Reading the interface of a minibinder against a cyclic nucleotide-binding domain

The design starts as a 65-residue minibinder, modelled against a cyclic nucleotide-binding domain-containing protein from Bdelloidea.

Target sequence: MKILSGSPQADKPHTPVISLDWTECLDKRPTDRTSDDLDTIFSKLKDVKAFEKFHPLLIQQLCYYSYFENLEKGVTLFRTGDLGANWFAILSGNVDVCVPAENGKGHTLICTLEAGAAFGESILYDTPRNATVITSSIVMLLRVEQKDFKILWERNKQYMHGVITSLSRLTNTLGNR

Starting binder: RRRDRRDLDGRRRRGASPRQIRRIVNVLREIKEENPNLSNKEIAELLVRFAPDFVVDFLRRRRRR

The binder's opening loop lies near target E69, F78 and R129. Its first helix rests on target V99, P100 and E102, its second runs from target I110 to F119 and E121, and its third reaches target L170. Nothing here is measured in a lab: both structures and outcomes are computed. Each variant mutates the best binder so far, called the reference.

With D9->P and F50->I together, does predicted binding match, exceed or fall short of the reference? Binder D9 forms a salt bridge with target R129, hydrogen-bonds to A85 and N86, and contacts F78. Binder F50 touches target L167, and its backbone bonds to N130. The variant falls far short, and no reliable bound arrangement emerges. Proline lacks aspartate's charge and backbone NH, a plausible cause, but the two mutations cannot be judged separately.

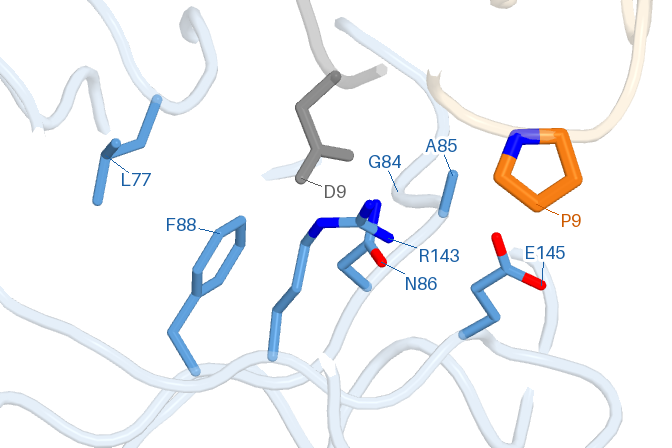
D9->P overlaid on the reference pose near target G84, A85 and N86, with the old side chain gray, the new one orange and target residues blue. Dashes in these pictures mark polar contacts in a single prediction; the text follows the consensus of the predictions, so the two can differ.

Might F58->N make this a weaker binder? F58, in the third helix, rests against target L170 and T171. Predicted binding is equivalent, and the reference stays. The small, polar asparagine keeps no lasting contact, suggesting that the aromatic ring contributes little.

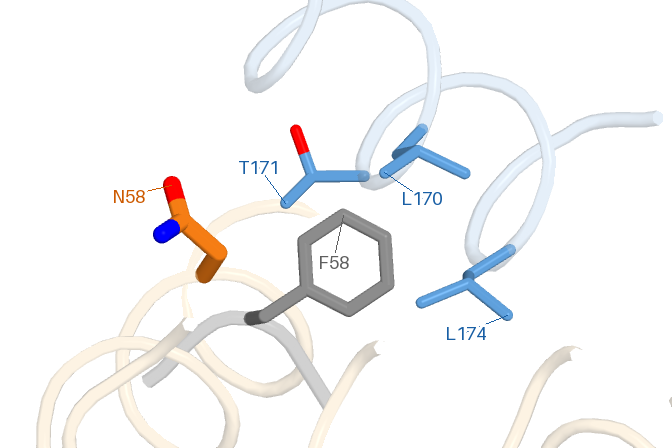
F58->N with target L170, T171 and L174.

Does V48->A improve binding? V48, in the second helix, sits against target V97 and F119 and shares a backbone hydrogen bond with G120. No, the prediction is roughly neutral, and valine stays. Alanine keeps all these partners while neighboring contacts shift, so a smaller nonpolar group seems sufficient.

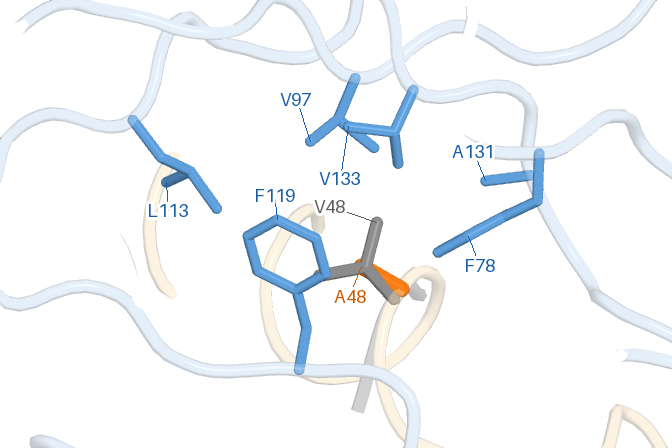
V48->A with target F78, V97 and F119.

Where does I43->V land relative to the reference? I43, also in the second helix, leans on target I110. It lands on par in the prediction and is not kept. Valine still reaches I110, so the extra carbon appears dispensable.

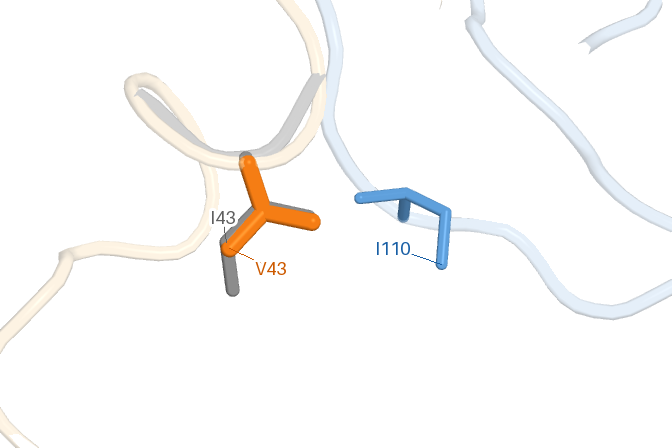
I43->V with target I110.

Is it true that R64->K strengthens binding? R64, at the end of the third helix, has no consistent target partner. No, computed binding is essentially unchanged, and arginine stays. Lysine keeps the positive charge and likewise finds no partner, which probably explains the indifference.

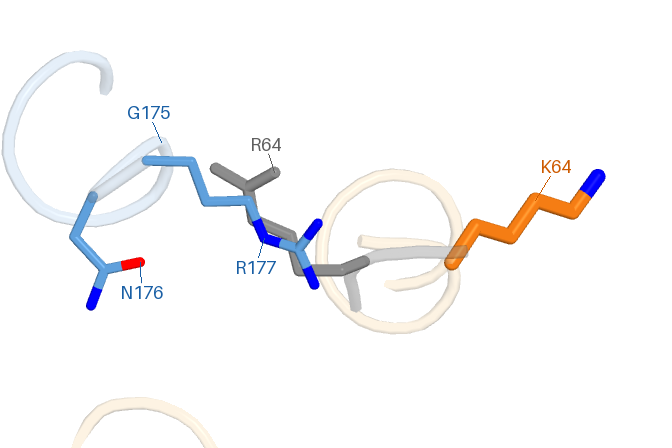
R64->K with target G175, N176 and R177.

Does Q20->L retain, exceed or fall short of the reference's binding? Q20, in the first helix, makes no lasting contact with the target. The variant exceeds it in the prediction and becomes the reference. Leucine settles against target P128, and binder R29 gains a salt bridge with target E102. A nonpolar side chain likely suits the proline ring better than glutamine's amide does.

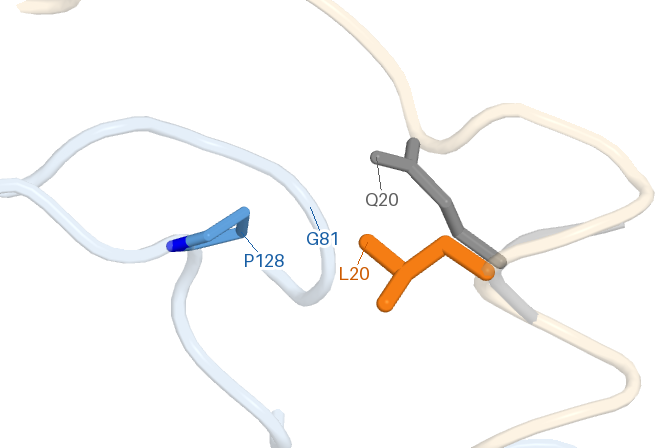
Q20->L with target G81 and P128.

Could R49->M weaken binding? R49, at the end of the second helix, lies against target F119, E121 and L167. It forms a salt bridge with E121, hydrogen-bonds to S166 and the V163 backbone, and pairs its own backbone with E121 and S122. Yes, predicted binding is far weaker, with no dependable placement on the target, so arginine stays. Methionine offers a long nonpolar chain but no charge or side-chain hydrogen-bond donors, suggesting that arginine's polar tip is what matters.

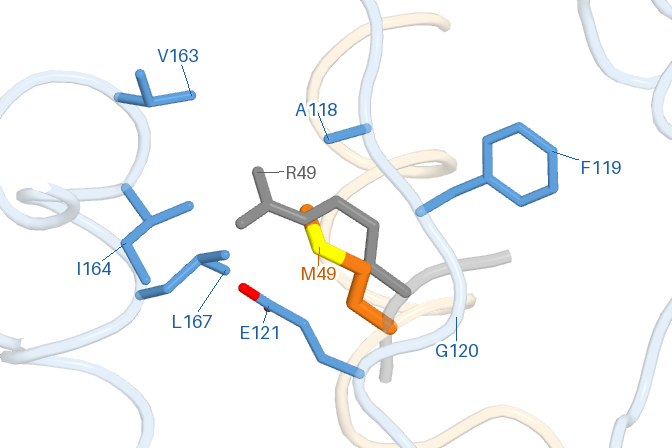
R49->M with target F119, E121, V163 and L167.

Is binding improved by R62->Y? R62, late in the third helix, has no regular target contact. No, the prediction is much worse, and the mutation is dropped. The variant finds no convincing way to sit on the target, a result the contacts do not explain.

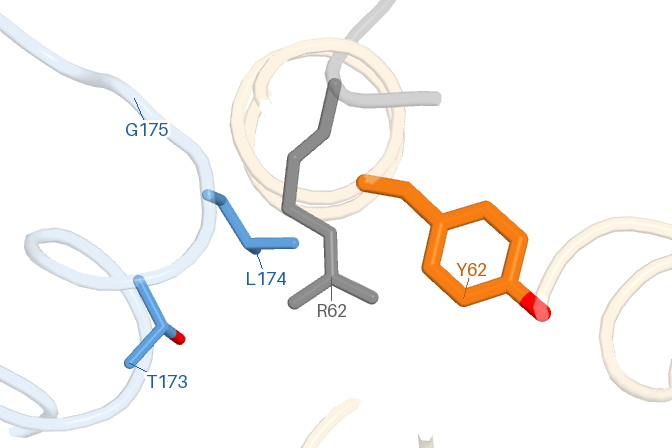
R62->Y overlaid on the reference pose near target T173, L174 and G175.

Where does A51->P place the design? A51, in the loop between the second and third helices, touches target T127. Predicted binding rises above the reference, and the proline is carried forward. Its ring meets target S122 and Y125 as well as T127, although binder L47 and V48 each lose a packing contact. Proline probably covers more of this surface and may also stiffen the turn.

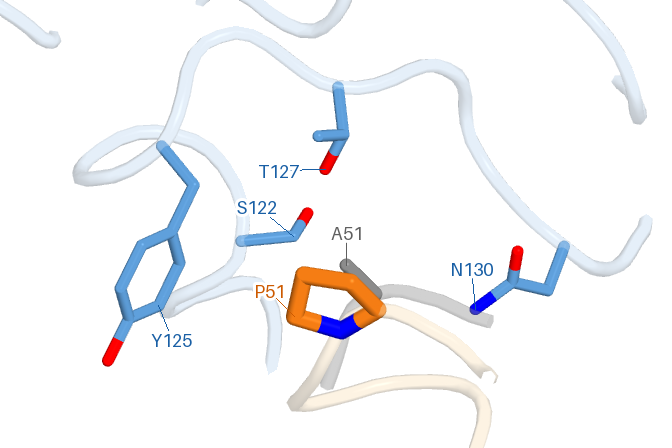
A51->P with target S122, Y125, T127 and N130.

Is it true that R1->Q with E45->L strengthens binding? R1, at the binder's tip, has no steady partner, while E45, in the second helix, contacts target L113. No, the prediction is essentially unchanged, and neither is kept. Q1 stays unengaged and L45 still meets L113. Although leucine looks a natural partner there, and binder L46 now reaches target L170, the pair brings no net gain.

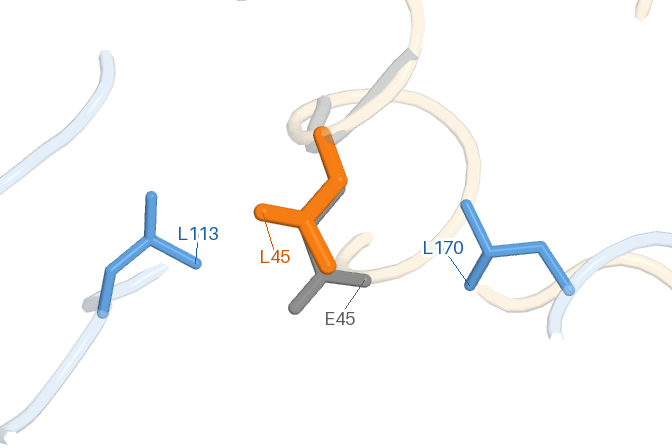
E45->L with target L113 and L170.

Does N37->E match, beat or trail the reference? N37, in the loop before the second helix, touches target L174. It matches in the prediction, and asparagine stays. Glutamate gives up the contact, which therefore seems to matter little.

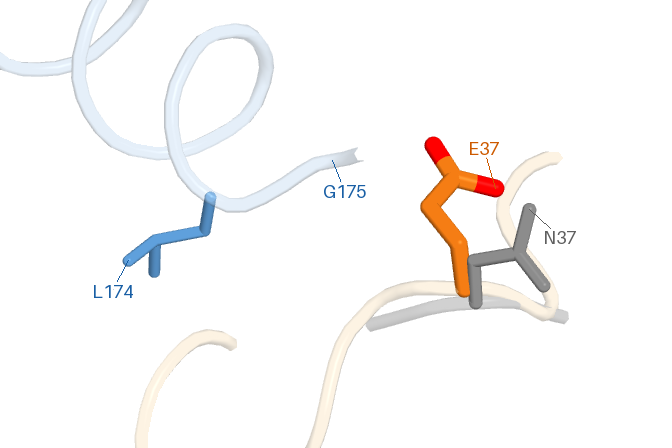
N37->E with target L174 and G175.

Might F50->Y with P52->I make a weaker binder? F50 now lies against target E121 and L167, with its backbone bonded to N130. P52, at the start of the third helix, also touches target N130. The variant is in fact predicted to be stronger, and it becomes the reference. Y50 keeps only the backbone bond, and I52 still meets N130. Binder L47 and V48 regain their packing on target N130 and F78, while binder K41 loses a salt bridge to target E114. The turn may seat the second helix better, but neither mutation can be credited alone.

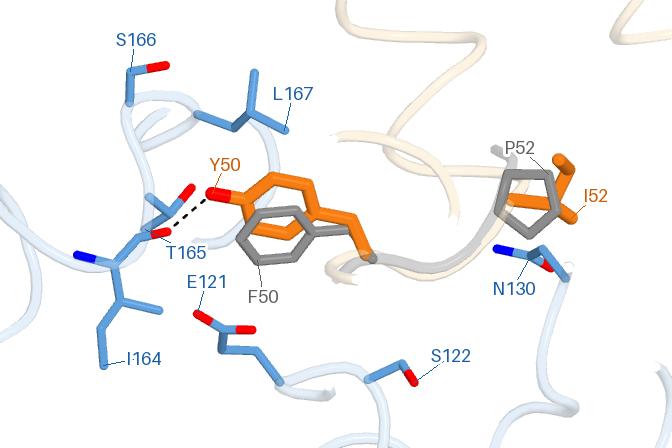
F50->Y and P52->I with target E121, S122, N130 and L167.

Does G10->S improve binding? G10, in the opening loop, makes no sustained target contact. No, the computed effect is roughly neutral, and glycine stays. Serine's hydroxyl apparently finds nothing to hold, and binder L8 loses touch with target L77.

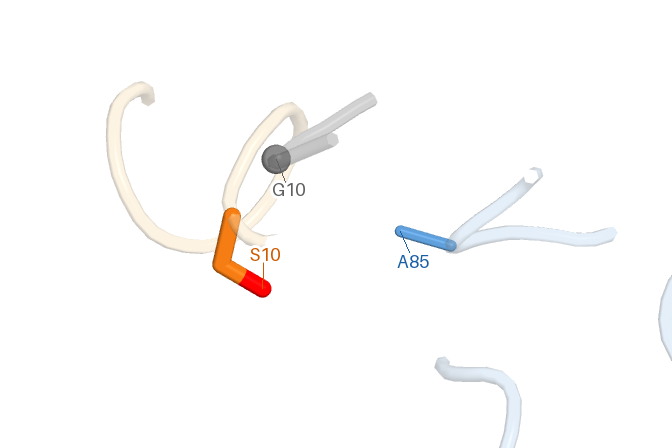
G10->S with target A85.

Where does K41->R land? K41, early in the second helix, lies along target C111 and L113. It is predicted to be on par and is not adopted. Arginine keeps both contacts and adds a salt bridge with target E114, perhaps too exposed to water to add much.

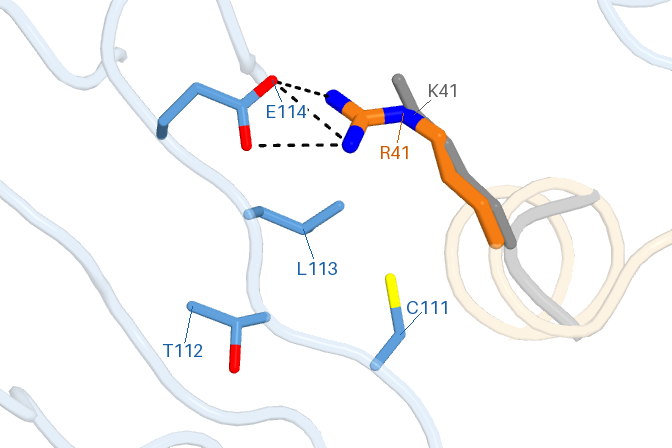
K41->R with target C111, L113 and E114.

Is it true that N37->E and V48->A together strengthen binding? In this reference N37 has no stable partner, while V48 touches target F78, V97 and F119 and bonds to the G120 backbone. No, predicted binding is essentially unchanged, and both are set aside. E37 stays unengaged, and A48 keeps only F119 and G120. The first helix trades contacts with target P100 and P128 for V99 and I110, so the gains may offset the losses.

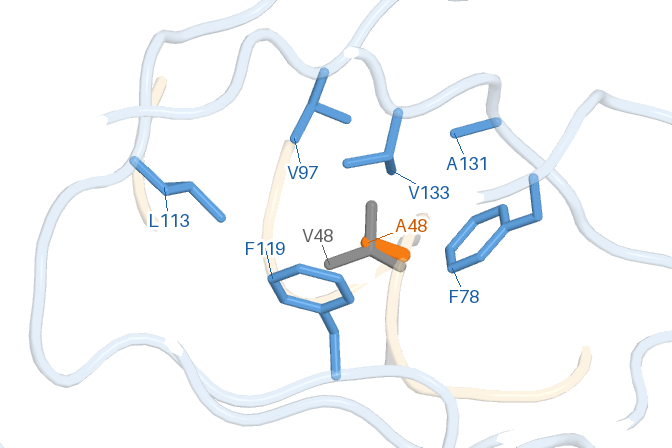
V48->A with target F78, V97 and F119.

Do G10->S and K41->R together retain, exceed or fall short of the reference's binding? G10 still has no partner, and K41 rests on target C111 and L113. They retain it in the prediction, and the reference stands. S10 remains free, R41 again pairs with target E114, and binder F58 leaves target L170. As with each mutation alone, these changes seem peripheral.

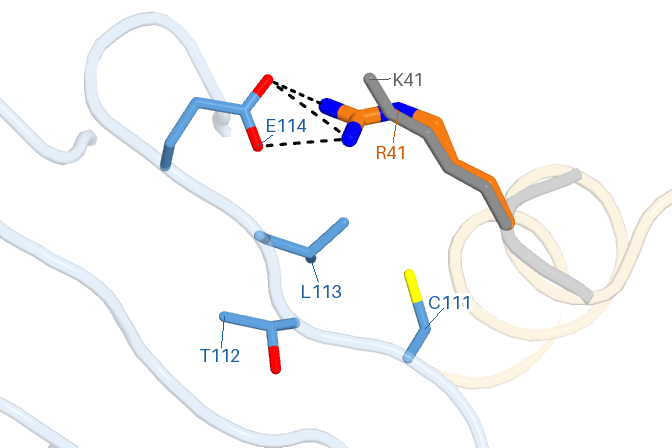
K41->R with target C111, L113 and E114.

The best design overall carries Q20->L, F50->Y, A51->P and P52->I. Its predicted binding is far better than the starting design's, and its interface is modelled with confidence.

Final binder: RRRDRRDLDGRRRRGASPRLIRRIVNVLREIKEENPNLSNKEIAELLVRYPIDFVVDFLRRRRRR

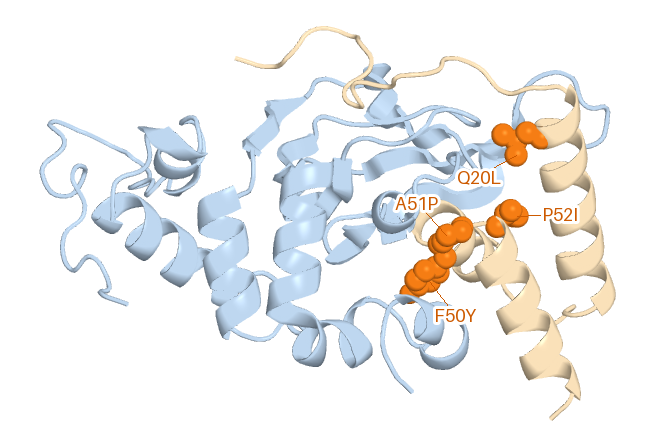
The final complex, with the target pale blue, the binder pale orange and side chains that differ from the start as orange spheres.

What does this target want from a binder? The predictions favor arginine at binder position 49, paired with target E121 and flanked by backbone bonds from binder 47 to 50 to target G120 through S122 and N130. They favor leucine at 20 against target P128, proline at 51 against target S122, Y125 and T127, and tyrosine at 50 with isoleucine at 52, tested only as a pair. Aspartate at 9, facing target R129 and N86, looks worth keeping, though it is never changed alone. Binder I21, I24, V25 and L28 supply nonpolar cover around target V99 and P100, but are untested.

Smaller nonpolar residues are tolerated at binder 43 and 48, and the substitutions tried at 10, 37, 41, 58 and 64 make little predicted difference. The predictions argue against methionine at 49, proline at 9 combined with isoleucine at 50, and tyrosine at 62, even though that position has no steady contact with the target.